Interviewer: What surface of the target does the binder cover?

Designer: It covers a largely hydrophobic stretch of strands and the neighbouring helical surface, edged with charged side chains, on a HIRAN domain-containing protein from Bacteroidota. The binder is a 64-residue minibinder with two helices. All structures and outcomes here are computed predictions, not measurements.

Interviewer: The target sequence is: MNESILPVSPGLLALLSNAETGVIPFTQEIFLLEIDIAGTNHCKEIETVENQIVKEKMLSMKREPDNKFDEYAIAIYCEHVRVGYVPAKLNLVCSRLMDAGKLFFCRVVEKEWEMKWLRITANVYMVE

The starting binder, our first parent sequence, is: SRLEELAILILKAKREAREKHRRFVEAVESGASDEEIERRLLEYFAAIRGLWQLQRQFAEEAAQ

Backbone model:
């Protein structure tokens, strides 16, 4: 079944196209990957910002090219507190894009205590 | 109308972008080669750029 809608209202068209007020955002976010943030149990200051780690919270991402354990490491911050890393098995393509000058962030999907550690699921975006 | 034609094209472009994204994620999660992952990522970026172009055309048409 085709998804054509006839007749189509102006409001429906605007909603479908993201052209809400006739203004197209200067920057756009491209969704890349859903991740579980790695190493949250090694971030001792995470407790000071845990209450800010809520659904839809934007977390910053910073390359650590000098990380002696992983040259592709990408640290994740809530405000100014490191809360973990992009999992090493998933970080290569993102690290290369960041090194090429692309801006990245992630947005919290959910968090859940897993016995002894905090599991934070987030969606990674590239700004184009 | 022109706006209705663009809306239909946008819906198709959104479907294509979702499929290209799915293929990219599949390659990453299955541990495909770096070359294969990059190829699928570039296909996804192309689909996204095509969608954005249609959305810009829709906004321009709606403003007339």
């Amino acid at each position: 079944m085709n998804e054509s809608i006839l007749p189509v209202s102006p409001g429906l068209l605007a909603l479908l196209s993201n052209a809400e007020t006739g203004v197209i955002p200067f920057t756009q976010e491209i969704f890349l990957l859903e991740i579980d943030i790695a190493g949250t149990n090694h971030c001792k200051e995470i407790e000071t910002v845990e209450n800010q780690i809520v659904k839809e919270k934007m977390l910053s991402m910073k390359r650590e090219p000098d990380n002696k354990f992983d040259e592709y490491a990408i640290a994740i911050y809530c405000e100014h507190v490191r809360v973990g890393y992009v999992p090493a098995k998933l970080n290569l393509v993102c690290s290369r894009l960041m090194d090429a000058g692309k801006l990245f962030f992630c947005r919290v999907v959910e968090k859940e205590w897993e016995m002894k550690w905090l599991r934070i699921t987030a969606n990674v975006y590239m700004v184009e | 109308s022109r706006l209705e034609e663009l809306a239909i094209l946008i819906l198709k472009a959104k479907r294509e972008a979702r499929e290209k994204h799915r293929r990219f994620v599949e390659a990453v999660e299955s541990g495909a080669s770096d070359e294969e992952i990059e190829r699928r990522l570039l296909e996804y970026f192309a689909a996204i750029r095509g969608l954005w172009q249609l959305q810009r055309q829709f906004a321009e048409e709606a403003a007339q």

Does K14→H/F24→V leave binding unchanged?

Designer: No, predicted binding falls sharply. In the parent sequence, F24 rests against the target's L32 and L33, while K14 has no lasting contact. The mutant cannot be placed on the target with confidence. Losing the ring is a plausible cause, though the mutations aren't separated.

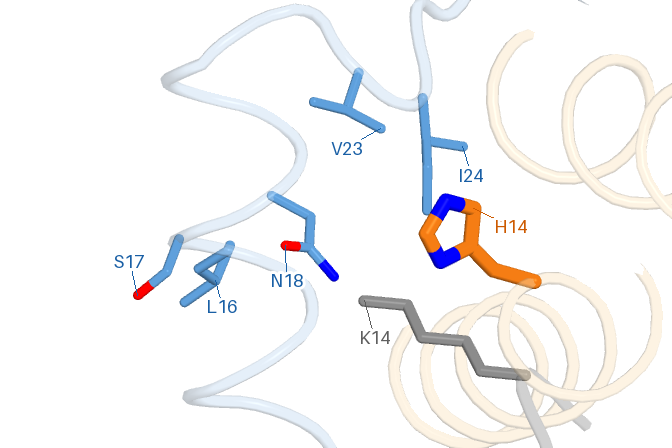
K14→H is shown near target L16, S17 and N18, with the old side chain gray, the new one orange and target residues blue. Only one of the repeated predictions is pictured each time, with dashes for its possible hydrogen bonds; the description keeps to bonds found in a majority of the models.

Interviewer: What's the likely effect of F24→H/V25→A?

Designer: Likely a large loss in binding. Binder F24 covers target L32 and L33, which V25 only grazes, and the mutant has no reliable bound arrangement. A polar ring beside a smaller neighbour presumably suits those leucines poorly.

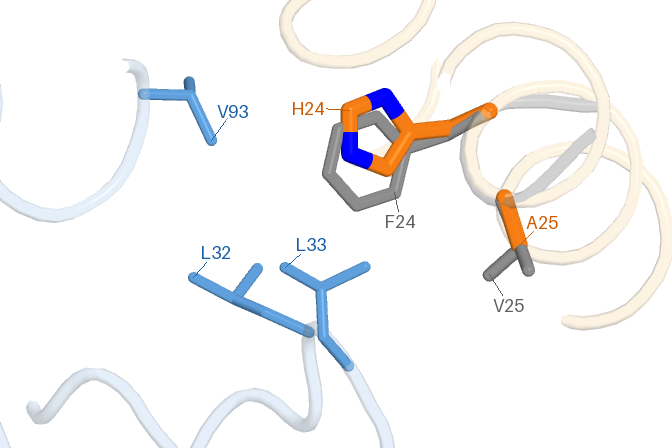
F24→H/V25→A is overlaid on the parent pose beside target L32, L33 and V93.

Interviewer: Is F24→M bad news for binding?

Designer: Yes, predicted binding is weaker. Methionine keeps contact with target L32 but gives up L33. Elsewhere, binder D34 gains a salt bridge to target R96, and binder W52 loses its hydrogen bond to target Q28. A flexible hydrophobic chain seems only a partial substitute for the flat ring.

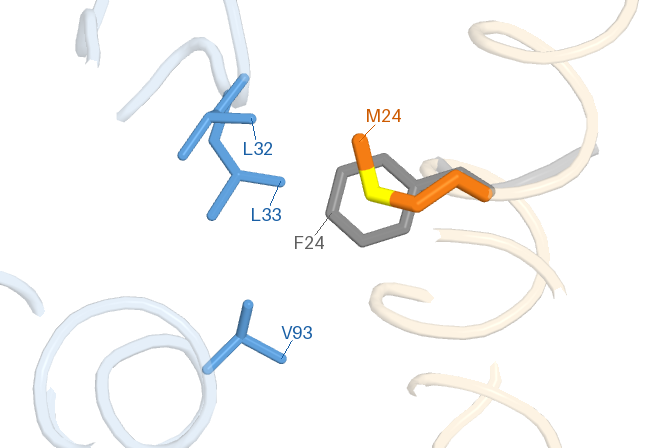
F24→M is shown with target L32, L33 and V93.

Interviewer: How does Y44→Q/F45→L fare against the parent sequence?

Designer: It is predicted to fare worse. On the binder's second helix, Y44 lies against target I30 and hydrogen-bonds to the backbone of F31, whereas glutamine hardly reaches either. Binder L45 keeps target I30 and M126 but drops L32. The binder shifts toward target K89, L92 and V93, apparently without making up the loss.

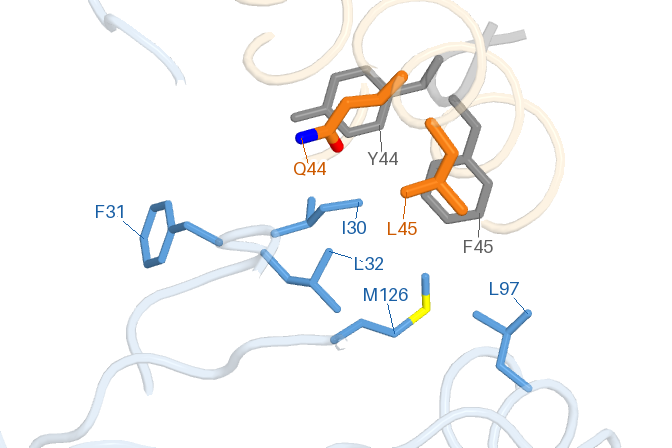
Y44→Q/F45→L is shown with target I30, F31, L32 and M126.

Interviewer: Does K14→E/W52→M cost us any binding?

Designer: No, predicted binding roughly holds, and the parent sequence stays. Binder position 14 still has no stable partner. W52 hydrogen-bonds to target Q28 and lies across Q28, I30 and E128, while methionine just brushes Q28 and E128. The binder moves, bringing its D34 against target L92. Tryptophan therefore looks replaceable.

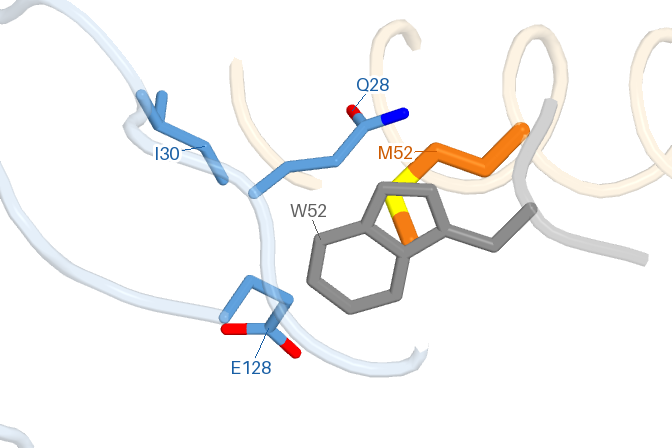
W52→M is shown with target Q28, I30 and E128.

Interviewer: Does I8→T/W52→R leave binding unchanged?

Designer: No, predicted binding goes up, and this becomes the parent sequence. In a shifted pose, R52 keeps the hydrogen bond to target Q28 and the packing against Q28 and I30, and adds a hydrogen bond to the backbone of E29. Arginine's reach and hydrogen-bond donors may suit this exposed backbone. Binder position 8 has no persistent contact either way, but could still contribute.

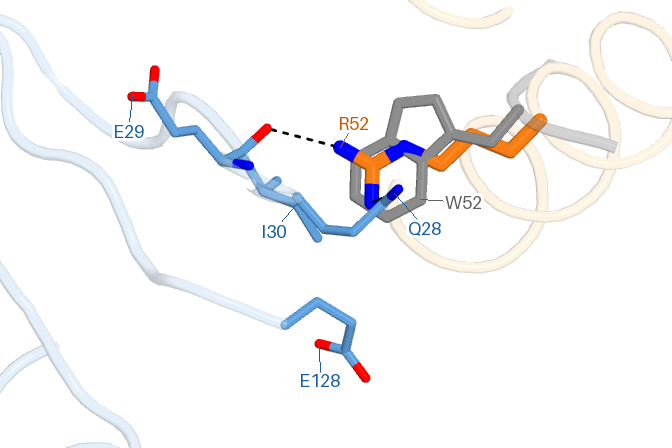
W52→R is shown with target Q28, E29, I30 and E128.

Interviewer: What's the likely effect of R23→Q/L42→F/A59→E?

Designer: Likely a gain in binding, and all three are carried forward. Binder F42 reaches target L97, where leucine had no steady partner, while positions 23 and 59 stay unengaged. As the binder resettles, its V28 meets target K89, its F45 meets L97, and its E38 forms a salt bridge with R96. The larger ring may fill a gap beside the target helix, but its effect isn't isolated.

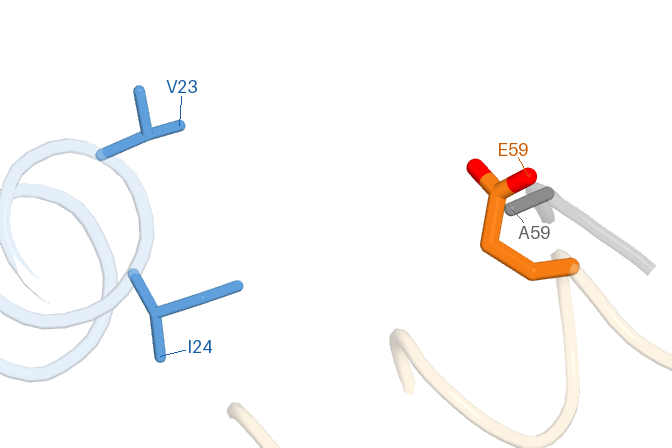
A59→E is shown with target V23 and I24.

Interviewer: Is H21→F/E29→Q/F45→I bad news for binding?

Designer: Yes, predicted binding is far weaker, with no dependable placement. In the parent sequence, H21 touches target F31 and hydrogen-bonds to the backbone of L32, a bond phenylalanine's side chain cannot make. Binder F45 contacts target I30, L97 and M126, and binder E29 skims target K89, so the damage could have several sources.

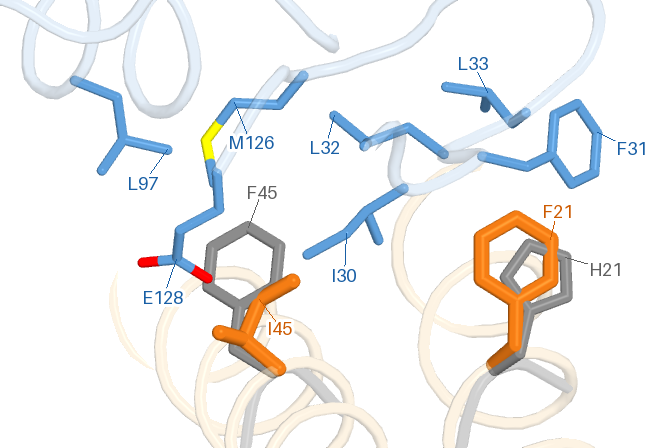
H21→F/F45→I is overlaid on the parent pose near target I30, F31, L32, L97 and M126.

Interviewer: How does F45→L alone fare against the parent sequence?

Designer: It is predicted to fare better and becomes the new parent sequence. Leucine keeps target I30 and M126 and releases L97. The pose shifts, binder R52 trades the backbone of target E29 for that of E128, and binder I37 eases off target V93. These contacts don't clearly explain the gain. The result does point to Y44→Q as the trouble in the earlier pair, although the background differs.

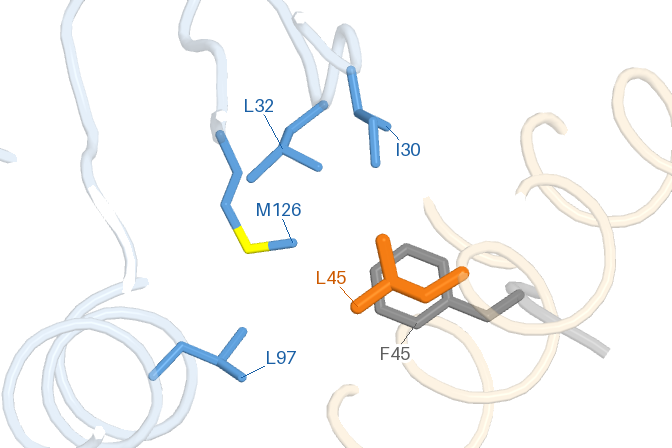
F45→L is shown with target I30, L32, L97 and M126.

Interviewer: Does F24→I cost us any binding?

Designer: Yes, a great deal is predicted to be lost. Isoleucine holds neither target L32 nor L33. The binder moves, its V28 leaving target L33 and its E38 no longer lying against V93, while its A7 and F58 meet target L12. Hydrophobicity alone seems insufficient here without the ring's shape and reach.

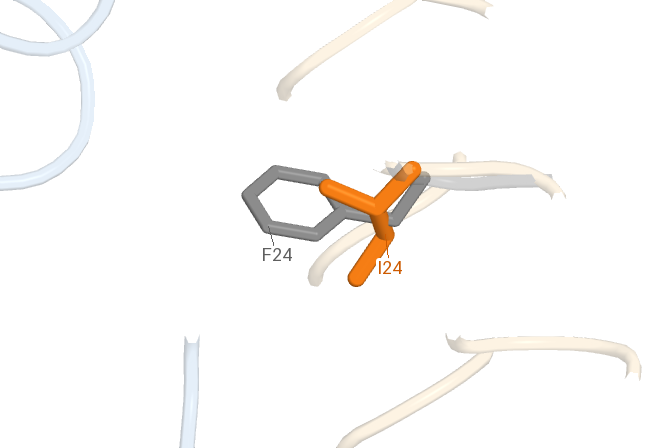
F24→I is shown with the parent binder overlaid on the new pose and no target residue close enough to draw.

Interviewer: Does H21→Y/L45→R/R52→E leave binding unchanged?

Designer: No, predicted binding drops steeply, and no trustworthy pose emerges. The mutant replaces the histidine bonded to target L32, puts a charge where leucine met target I30 and M126, and removes arginine's donors to the backbone of target Q28 and E128. Any of these might be responsible.

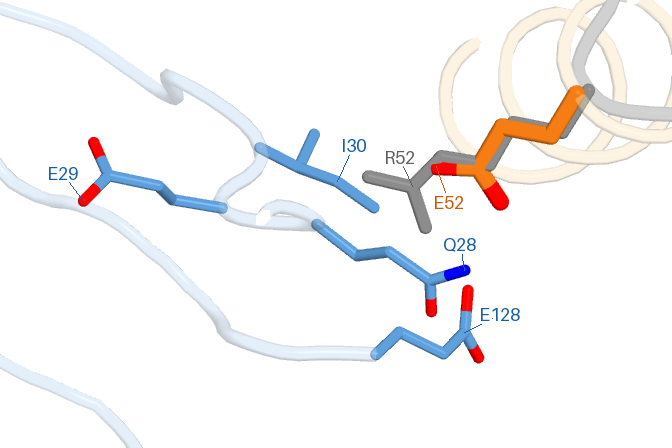
R52→E is overlaid on the parent pose near target Q28, E29, I30 and E128.

Interviewer: What's the likely effect of the binder's E29→D?

Designer: Likely no real change, so it isn't kept. Both acids only graze target K89, and shortening so peripheral a side chain appears to matter little.

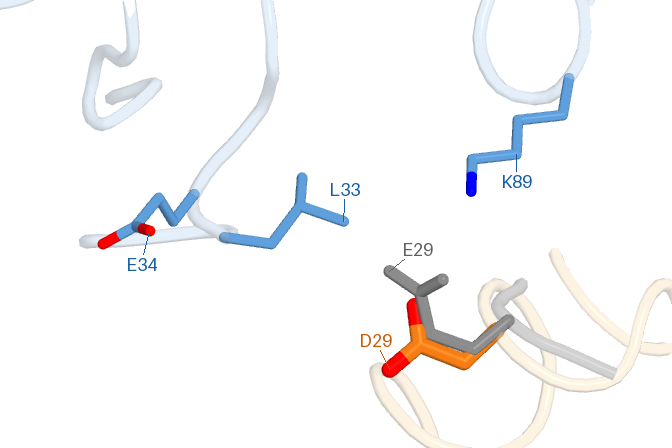
Binder E29→D is shown with target L33, E34 and K89.

Interviewer: Is F24→V/R52→Q/A62→E bad news for binding?

Designer: Yes, the predicted loss is large. In an altered pose, binder V24 touches target L33 but misses L32. Binder Q52 still hydrogen-bonds to target Q28 but loses I30 and E128, and position 62 has no regular partner before or after. Two separate patches thin out together, and they may share the blame.

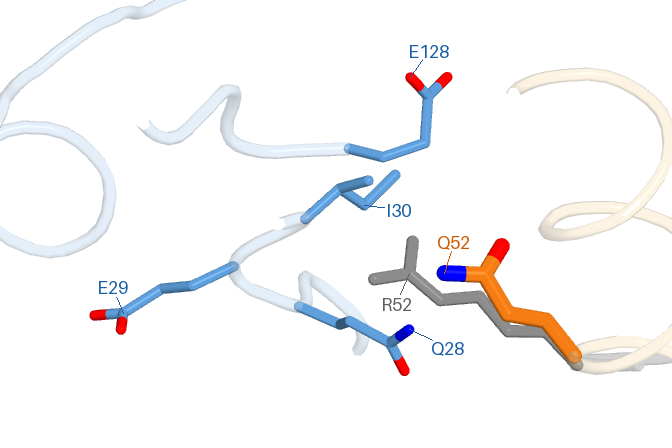
R52→Q is shown with target Q28, E29, I30 and E128.

Interviewer: How does I37→Q/I48→K/E59→K fare against the parent sequence?

Designer: It is expected to fare worse. Binder Q37 settles against target V93, K48 still meets I30, and position 59 moves from skimming target S9 to touching T21. The shifted binder gains contact between its L41 and target L97, but loses V28 against K89, E38 against V93, and R52's bond to the Q28 backbone. A charge beside hydrophobic I30 may be costly, though that isn't isolated.

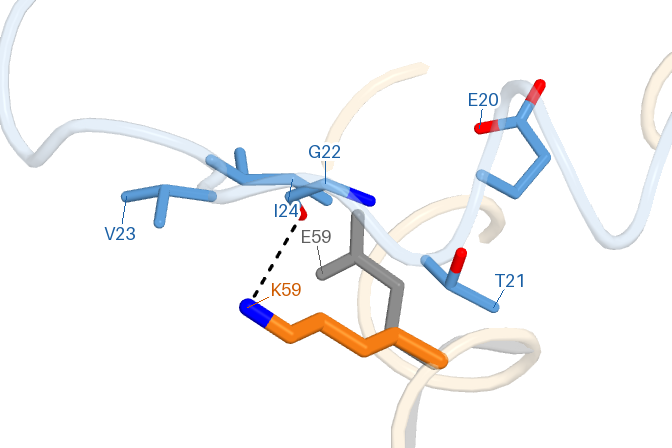
E59→K is shown near target E20, T21 and G22, with the parent binder overlaid on the new pose.

Interviewer: Does E38→K/L41→Y cost us any binding?

Designer: Yes, modelled binding falls heavily, and the mutant's placement is uncertain. Both original residues lean on target V93, and E38 pairs with target R96. Lysine could repel that arginine, and tyrosine could crowd the space leucine fills.

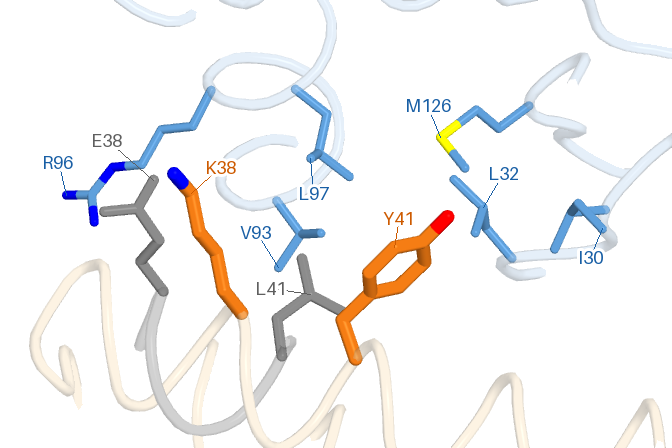
E38→K/L41→Y is shown with target L32, V93, R96 and L97.

Interviewer: Does E38→F leave binding unchanged?

Designer: No, predicted binding goes down. The ring contacts target V93 and R96 but cannot form the salt bridge. With the binder displaced, its F24 gains target V93 and its L41 gains L97, while its V28 leaves K89 and its R52 switches backbone partners from E128 to E29. Added packing seemingly doesn't replace the charge pair.

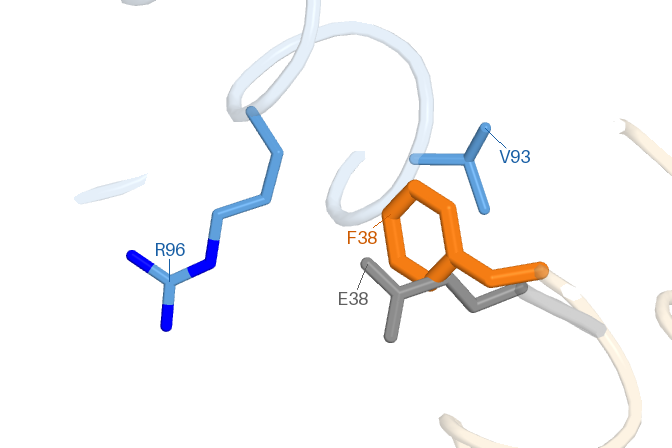
E38→F is shown with target V93 and R96.

Interviewer: What's the likely effect of L45→Y/R49→Y?

Designer: Likely a large loss in binding. Binder Y45 keeps target I30 and M126 and adds a hydrogen bond to E128, but R49's salt bridge to E128 disappears, and Y49 finds no stable partner. The pose changes, loosening the packing at target K89 and V93 and rearranging binder R52's hydrogen bonds. Lost charge, added bulk or both could explain it.

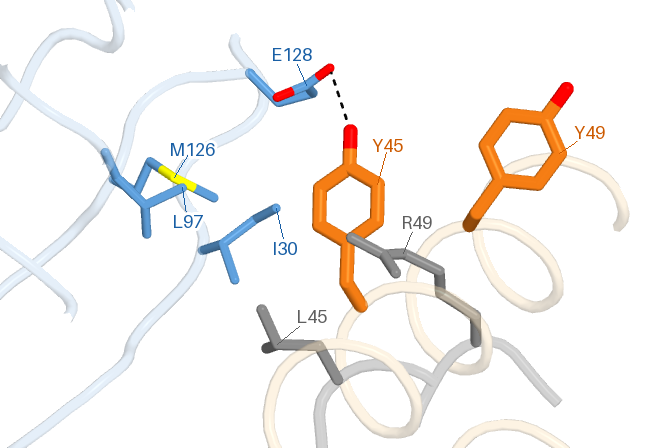
L45→Y/R49→Y is shown with target I30, L97, M126 and E128.

Interviewer: Is A63→Y bad news for binding?

Designer: No, it is predicted to be neither good nor bad, and the parent sequence stays. Neither side chain engages the target consistently from this end of the second helix. Binder R52 gains a hydrogen bond to target Q28, without evident benefit.

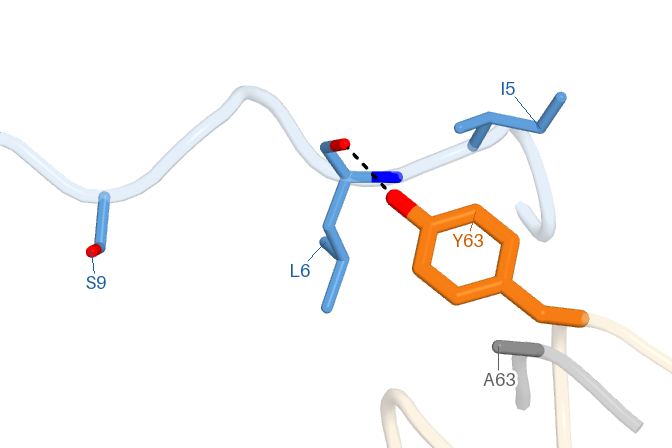
A63→Y is shown with target I5, L6 and S9.

Interviewer: Which design comes out best overall?

Designer: The one carrying I8→T/R23→Q/L42→F/F45→L/W52→R/A59→E. It is predicted to bind far better than the start, with a confidently modelled interface. Its sequence is: SRLEELATLILKAKREAREKHRQFVEAVESGASDEEIERRLFEYLAAIRGLRQLQRQFEEEAAQ

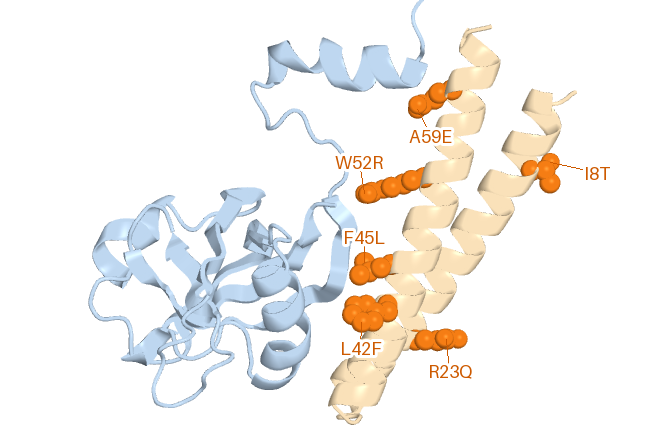
The whole final complex is shown with the target pale blue, the binder pale orange and side chains that differ from the start as orange spheres.

Interviewer: What does this target want from a binder?

Designer: Along the target's strands, the predictions favor binder F24 over L32 and L33, with binder H21 and Y44 hydrogen-bonding to the backbone. Target I30 is covered by the binder's aliphatic L45 and I48, with leucine preferred to phenylalanine at 45. At the target helix, they favor an acid at binder 38 facing R96, with hydrophobic L41 on V93 and F42 on L97. At the target's loops, they favor arginines at binder 49 and 52, the first pairing with E128 and the second bonding to the backbone of Q28 and E128.

The evidence is cleanest for binder positions 24, 38 and 45, which have single mutants; the rest leans on combined mutations and modelled contacts. The predictions argue against replacing F24, even with another hydrophobic residue, and against removing the acid at 38. More tentatively, they disfavor giving up backbone hydrogen bonds or the salt bridge at 49, and putting charges at 45 or 48 against target I30.